# Interface variants of an antibody Fv against a HicB family antitoxin

The target was a type II toxin-antitoxin system HicB family antitoxin from Mycobacteriaceae.

Target sequence: MKPEWKASEYSYHIRWSAAERGYVASVAEFPALKSPPKPTPHAAFDALTASVVARLRQLDEDGQPRPEALAQAG

Starting Fv, numbered sequentially along each chain: VH: QITLKESGPTLVKPTQTLTLTCTFSGFSDIYGIKYTSWIRQPPGKALEWLALIISENIKYNNPSLKSRLTVTKDTSKNQVVLTMTNMDPVDTATYYCARIVFSPYFHYWGQGTLVTVSS VL: DIQMTQSPSSLSTSVGDRVTITCRASQGISDELAWYQQKPGKAPKLLIYEASSLQSGVASRFSGSGSGTDFTFTISSLQPEDVATYFCQQMKDYPLTFGQGTKLEIK

Backbone model:
Amino acid sequence: MKPEWKASEYSYHIRWSAAERGYVASVAEFPALKSPPKPTPHAAFDALTASVVARLRQLDEDGQPRPEALAQAG
Amino acid sequence: QITLKESGPTLVKPTQTLTLTCTFSGFSDIYGIKYTSWIRQPPGKALEWLALIISENIKYNNPSLKSRLTVTKDTSKNQVVLTMTNMDPVDTATYYCARIVFSPYFHYWGQGTLVTVSS
Amino acid sequence: DIQMTQSPSSLSTSVGDRVTITCRASQGISDELAWYQQKPGKAPKLLIYEASSLQSGVASRFSGSGSGTDFTFTISSLQPEDVATYFCQQMKDYPLTFGQGTKLEIK
């Protein structure tokens, strides 16, 4: 499965950060990853998706397993 | 529920540029334009995948169409836009936008729009 | 490019019959294959994903099997509303590709 397809299975959350004055995206299966603050939820989500895809490619190069998806987003 | 609707011209002359818009509704803005693909079907023929946009930085086009395709998002309007240059009568087809929710399969499709390319 | 070849191109059979449609991939695609139903003038509808997983809301008479290069789609007991064209699609590699379709009719 391509990394970008696997990334679509993970559990994403977007929140407004008053401290950072922007939207921040996070993903349950990669607790250390978050987006930088962005002006819109879409921009935060796109930035996080790019980071998740890059991390999946790095895990593949290192011969390390990808995280299993915890639940399907509804 | 999510709905998708393709809009744009139904008649295009050869050599002109086609612009089609996929408009999403029924979800929050976050889910409205997540992982969108364009697919076409010439009358009586097989489906042909055209393009996929995941983010502005992650896009894939069908190489058989070379650089004729551009796909962009307009997040302020919940839209994904396909631009296809140098249209030819062979490009006459029903054009669909389709969306992925999770895993790499097309769960939601628009109704399709027939684009006829003729003089 | 991964080519998907469906067989047969068309099929005419009776209500209640078992229907079998096959797809062959030109190279190994693991289980990364979907089956769609398309009725005239309508968009395709996803029936089966990951070769054998039934999409939510799809009738249990539909099933899929296979991995690698050879895949089978089955309708256990054909119903009148199943008249349609059926397509397979691979998701292993770009460009994403579809089978040419199997037109299913009732005698």

All structures and outcomes were computed, and none was measured experimentally.

## The heavy-chain loops and light CDR3

The first mutant combined serine in place of heavy Lys34, leucine in place of heavy Ile54 and tyrosine in place of light Lys92, with a predicted loss in complex formation. The original residues had touched target Phe45, Glu4 and, faintly, Lys2, respectively. The mutant could not be placed reliably on the target, leaving the loss unexplained, and the starting design remained the current lead.

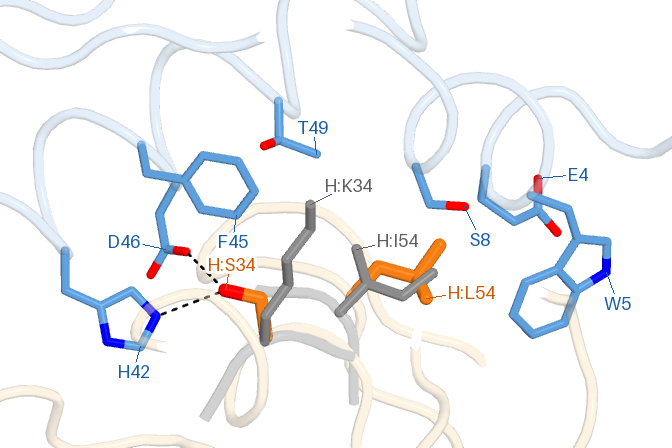
Heavy Leu54 and Ser34 near target Glu4, Trp5 and Phe45, with old side chains gray, new ones orange and target residues blue. Here and below, any dashes link polar atoms that lie close in one sampled model; the text goes by what most predictions agree on, which may be fewer bonds.

Introduced together, alanine in place of heavy Gly32, arginine in place of heavy Phe102 and isoleucine in place of light Met91 improved predicted binding. None of the new residues made substantial contact. Elsewhere, heavy Tyr60 gained a hydrogen bond to target Arg57, while heavy Ser103 lost its backbone bond to target Ser8, so the benefit may have been indirect. This mutant became the current lead.

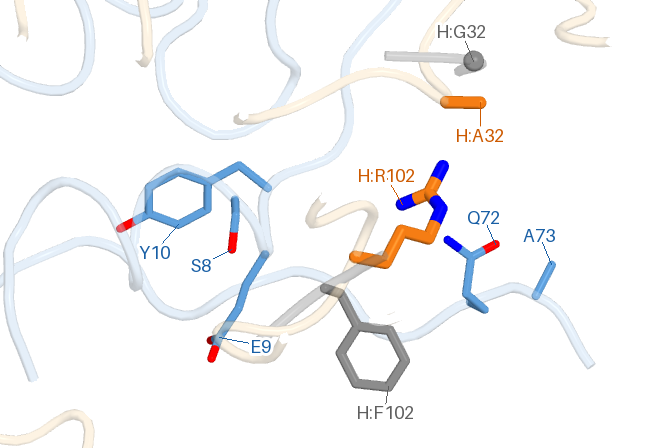
Heavy Arg102 and Ala32, with target Ser8, Tyr10 and Gln72.

Carrying tyrosine in place of heavy Leu52 and phenylalanine in place of heavy Ile100, the Fv was predicted to bind more weakly than the current lead. Heavy Tyr52 added hydrogen bonds to target Glu4 and Trp5, but heavy Phe100 only grazed that tryptophan, against which isoleucine had packed. Two added rings may have fitted poorly there, and neither was kept.

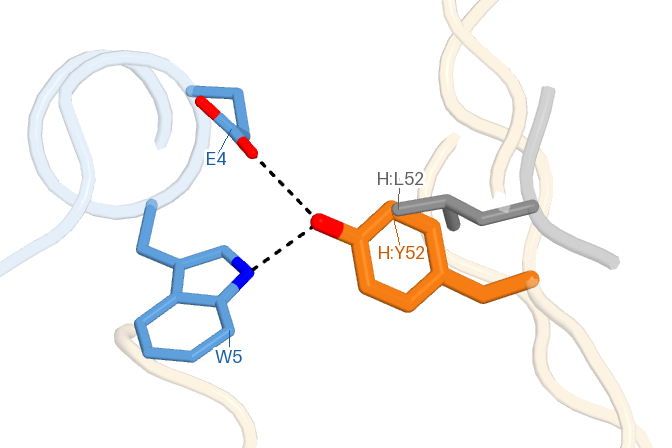
Heavy Tyr52 beside target Glu4 and Trp5.

With tyrosine in place of heavy Lys34 and tryptophan in place of light Ile91, modelled binding was enhanced. Heavy position 34 exchanged contacts with target Ser8 and Phe45 for packing against target His42, and light Trp91 rested on target Trp5, which isoleucine had only brushed. Either aromatic contact could have helped, and both swaps were carried forward.

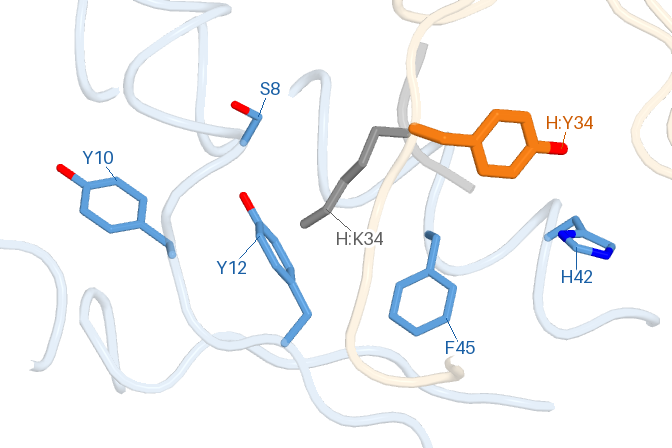
Heavy Tyr34, with target Ser8, His42 and Phe45.

## Around target Ile14, Glu4 and Trp5

For arginine in place of heavy Ile30, valine in place of light Glu32 and asparagine in place of light Lys92, the computed consequence was a loss. Heavy Ile30 had packed against target Ile14, whereas arginine merely skimmed target Gln72 and Ala73. Both light positions had been marginal, so the lost hydrophobic contact was a plausible cause. The current lead stood.

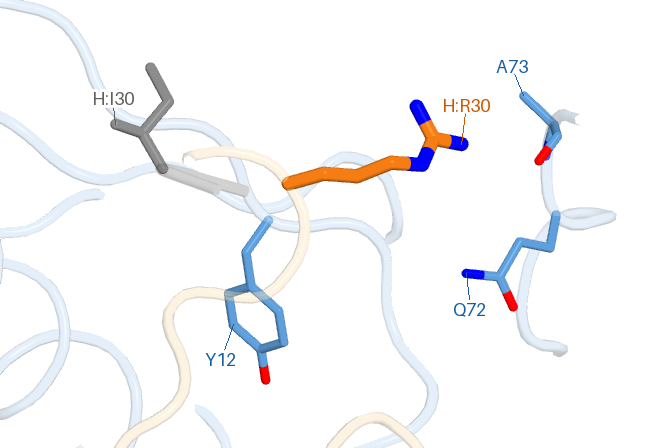
Heavy Arg30, with target Tyr12, Gln72 and Ala73 and the old binder overlaid on the new pose.

Phenylalanine in place of heavy Leu52, introduced with threonine in place of heavy Tyr60, was a predicted setback. Phenylalanine preserved the packing against target Trp5, but threonine, probably too short, lost tyrosine's hydrogen bonds to target Glu4 and Arg57. Both swaps were dropped.

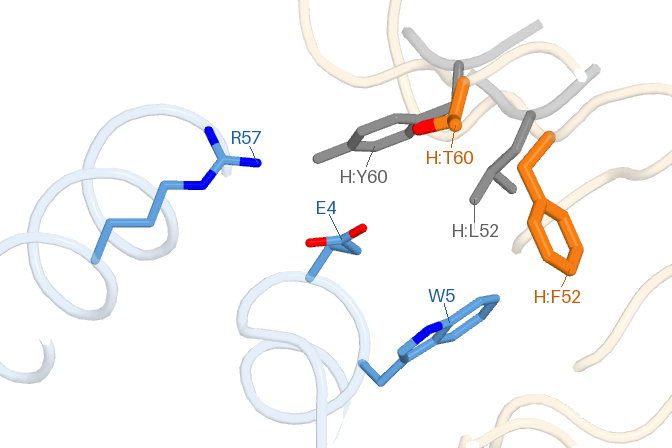
Heavy Thr60 and Phe52 near target Glu4, Trp5 and Arg57.

Bearing asparagine in place of heavy Ile30 and valine in place of light Trp91, the Fv was expected to be a weaker binder. Packing against target Ile14 and Trp5, respectively, faded to glancing contact, suggesting that less nonpolar surface was buried. The mutant was set aside.

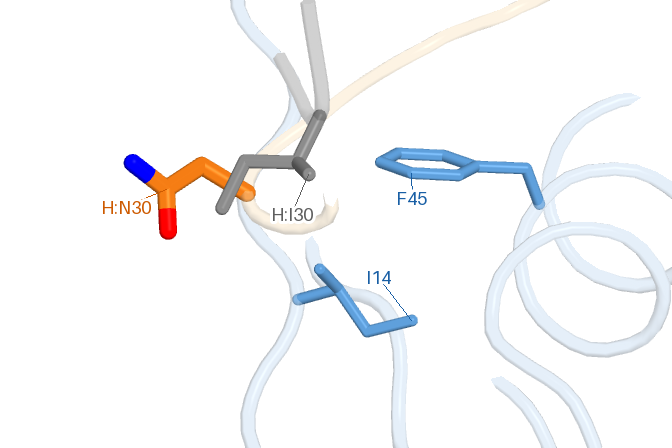
Heavy Asn30 beside target Ile14 and Phe45.

With leucine in place of heavy Ala32, tyrosine in place of heavy Ile54 and isoleucine in place of heavy Pro104, predicted binding was greatly reduced. The alanine had grazed target Phe45, while the isoleucine and proline had packed against target Glu4 and Trp5, respectively. Added bulk or lost loop rigidity might have been responsible, but no dependable structure emerged to show this. The current lead was unchanged.

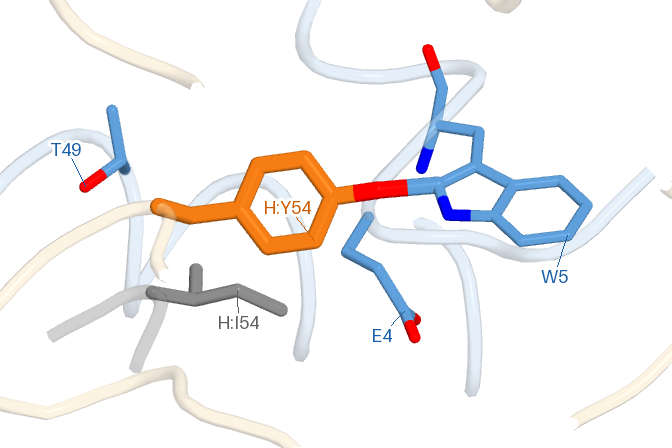
Heavy Tyr54, with target Glu4, Trp5 and Thr49.

Pairing phenylalanine in place of heavy Leu52 with leucine in place of heavy Arg102 gave a computed loss in complex formation. Contacts at both positions were unchanged and offered no explanation. Elsewhere, light Glu32 gained a hydrogen bond to the backbone of target Met1, but heavy Tyr60 lost its bond to target Arg57, and packing against target Glu4 and Ala50 diminished. Neither swap was retained.

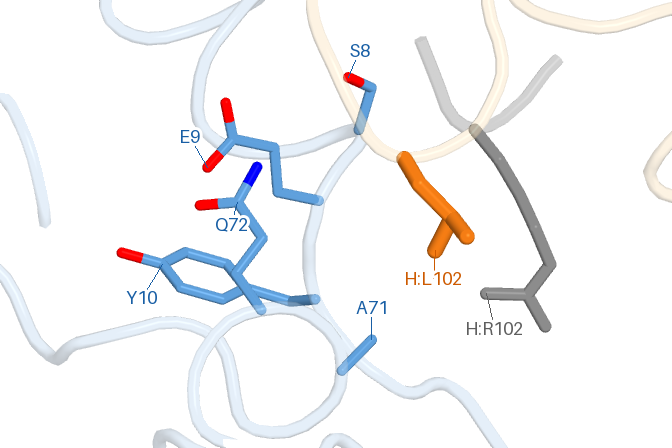
Heavy Leu102 near target Ser8, Glu9 and Gln72.

Introduced side by side, arginines in place of heavy Tyr34 and Tyr35 set back predicted binding. The first shifted contact from target His42 to Phae45. The second still met target Trp5 but gave up a hydrogen bond to the target Glu4 backbone and packing against target Glu4, Ser8 and Thr49. A flexible, charged chain apparently substituted poorly for that ring, and the mutant was discarded.

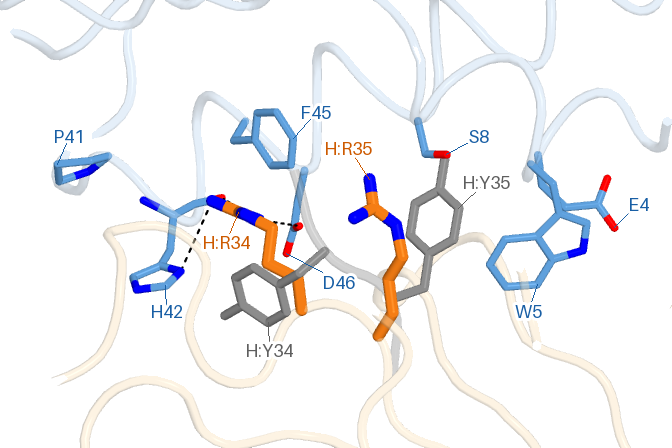
Heavy Arg34 and Arg35, with target Glu4, Trp5, His42 and Phe45.

Carrying alanine in place of heavy Ile54, asparagine in place of heavy Tyr60 and phenylalanine in place of light Leu96, the Fv was modelled as a weaker binder. Both shortened heavy residues lost hold of target Glu4, and the bond to target Arg57 disappeared. Light Phe96 packed against target Trp5, but light Trp91 ceased to, so there was probably little compensation. The current lead was kept.

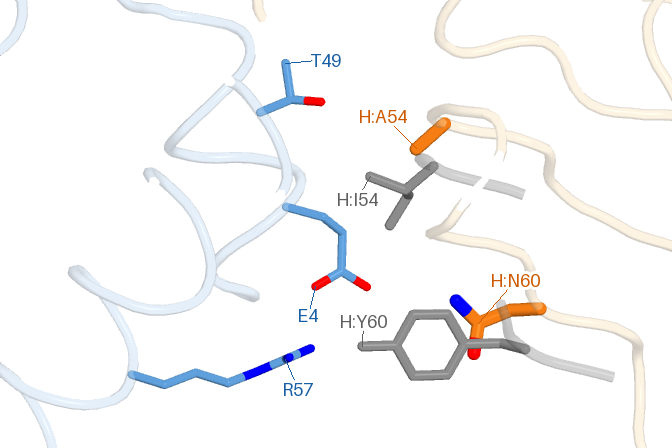
Heavy Asn60 and Ala54, with target Glu4, Thr49 and Arg57.

## Around target Trp5 and Ser8

With glycine in place of heavy Ile100 and isoleucine in place of light Trp91, predicted binding was greatly enhanced. Glycine gave up packing against target Trp5, but light Ile91 maintained its position's contact with that residue and added a backbone hydrogen bond to it. Heavy Ile33 gained packing against target Ala7 and Thr49, and heavy Tyr35 a hydrogen bond to target Ser8. Removing bulk may have let the target helix seat more closely. This mutant became the current lead.

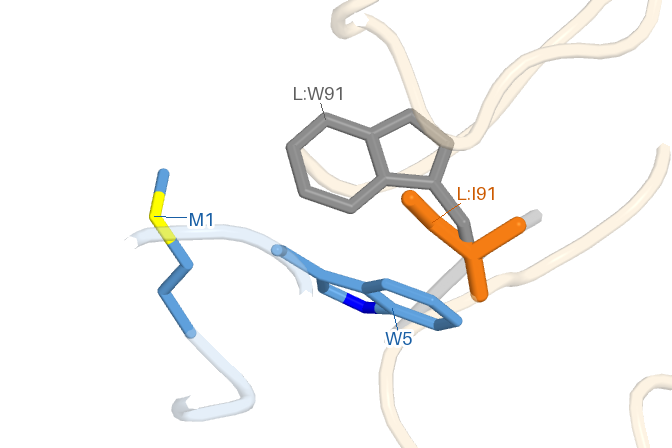
Light Ile91 beside target Met1 and Trp5.

For glutamine in place of heavy Ile33, phenylalanine in place of heavy Tyr35 and tyrosine in place of heavy Leu52, the predicted consequence was a large loss. Glutamine bonded to the target Ser8 backbone but left target Ala7, and the new tyrosine traded packing for hydrogen bonds to target Glu4 and Trp5. Lacking a hydroxyl, heavy Phe35 lost the bonds to target Glu4 and Ser8, while light Ile91 lost its backbone bond. The new polar contacts evidently did not compensate, and the swaps were dropped.

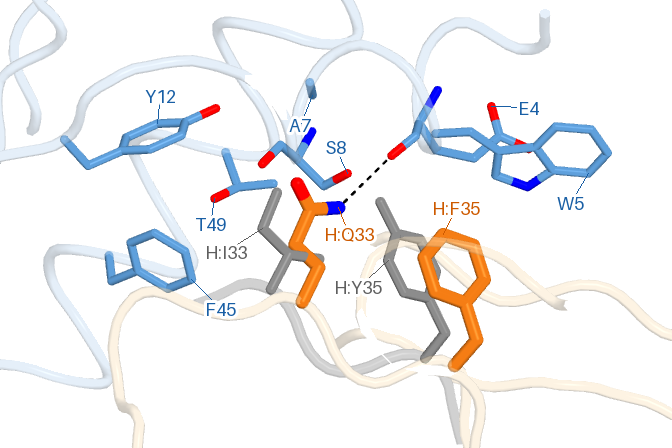
Heavy Gln33 and Phe35 near target Glu4, Ala7, Ser8 and Phe45.

Introduced into the current lead, phenylalanine in place of heavy Ile30 and methionine in place of light Ile91 were a severe setback for computed binding. Phenylalanine packed against target Pro41 and His42, where isoleucine had made only faint contacts. Methionine still met target Trp5 but lacked the backbone bond. Heavy Tyr35 also lost its bond to target Ser8, and heavy Leu52 its packing against target Trp5, suggesting a shifted helix despite new contacts elsewhere. Neither swap was kept.

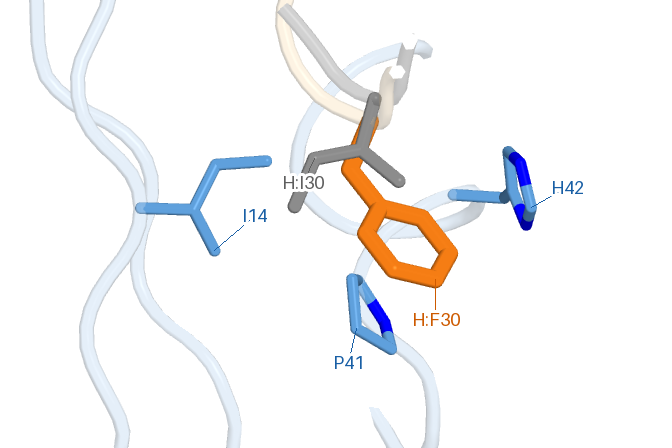
Heavy Phe30, with target Ile14, Pro41 and His42.

Carrying lysine in place of heavy Arg102 and aspartate in place of light Glu32, the Fv was predicted to bind far more weakly. Lysine packed against target Ser8 and formed a backbone hydrogen bond with it, where arginine had hardly touched, while aspartate lost faint contacts with target Met1, Lys2 and Trp5. Heavy Tyr35 disengaged from target Ser8, and heavy Leu52 from target Trp5. Even charge-preserving swaps thus seemed able to disturb the core, and they were not retained.

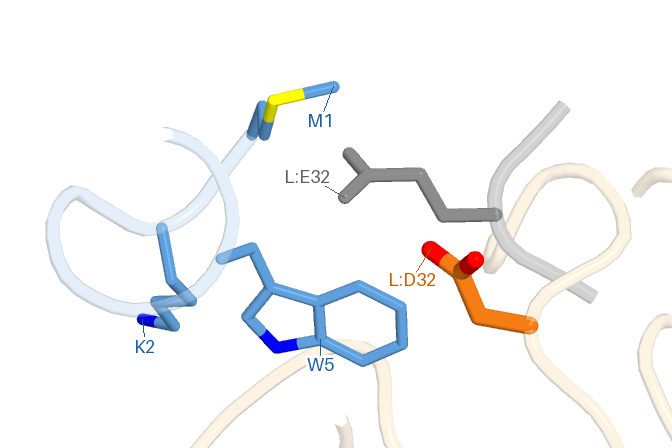
Light Asp32, with target Met1, Lys2 and Trp5.

## The interface as a whole

The best design, predicted to bind far better than the start, differed from it by heavy Ala32, Tyr34, Gly100 and Arg102 and light Ile91.

Its sequence: VH: QITLKESGPTLVKPTQTLTLTCTFSGFSDIYAIYYTSWIRQPPGKALEWLALIISENIKYNNPSLKSRLTVTKDTSKNQVVLTMTNMDPVDTATYYCARGVRSPYFHYWGQGTLVTVSS VL: DIQMTQSPSSLSTSVGDRVTITCRASQGISDELAWYQQKPGKAPKLLIYEASSLQSGVASRFSGSGSGTDFTFTISSLQPEDVATYFCQQIKDYPLTFGQGTKLEIK

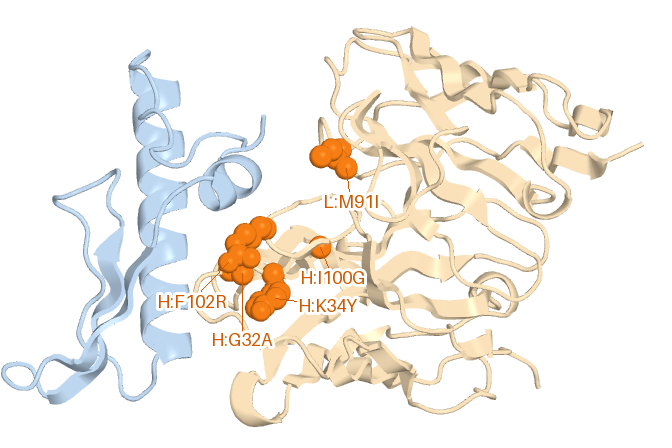
The final complex, with the target pale blue, the binder pale orange and side chains differing from the start as orange spheres.

Because no swap was tested alone, preferences at individual positions remained inferences. The predictions favored surrounding target Trp5 with compact nonpolar residues at heavy Leu52, heavy Pro104 and light Ile91, alongside light Tyr94, with glycine leaving room at heavy position 100. They favored tyrosines that both packed and hydrogen-bonded: heavy Tyr35 for target Glu4 and Ser8, and heavy Tyr60 for target Glu4 and Arg57. Around this core, heavy Ile33, Ile54 and Ile58 lay against the target helices and heavy Tyr31 against its strand, while salt bridges joined heavy Lys73 to target Asp46 and light Asp93 to target Lys2.

The predictions disfavored mutants that put aromatic rings at heavy position 52 or replaced heavy Ile30, Tyr35, Ile54 or Tyr60. Above all, they argued against adding contacts at the expense of the fit around target Glu4, Trp5 and Ser8.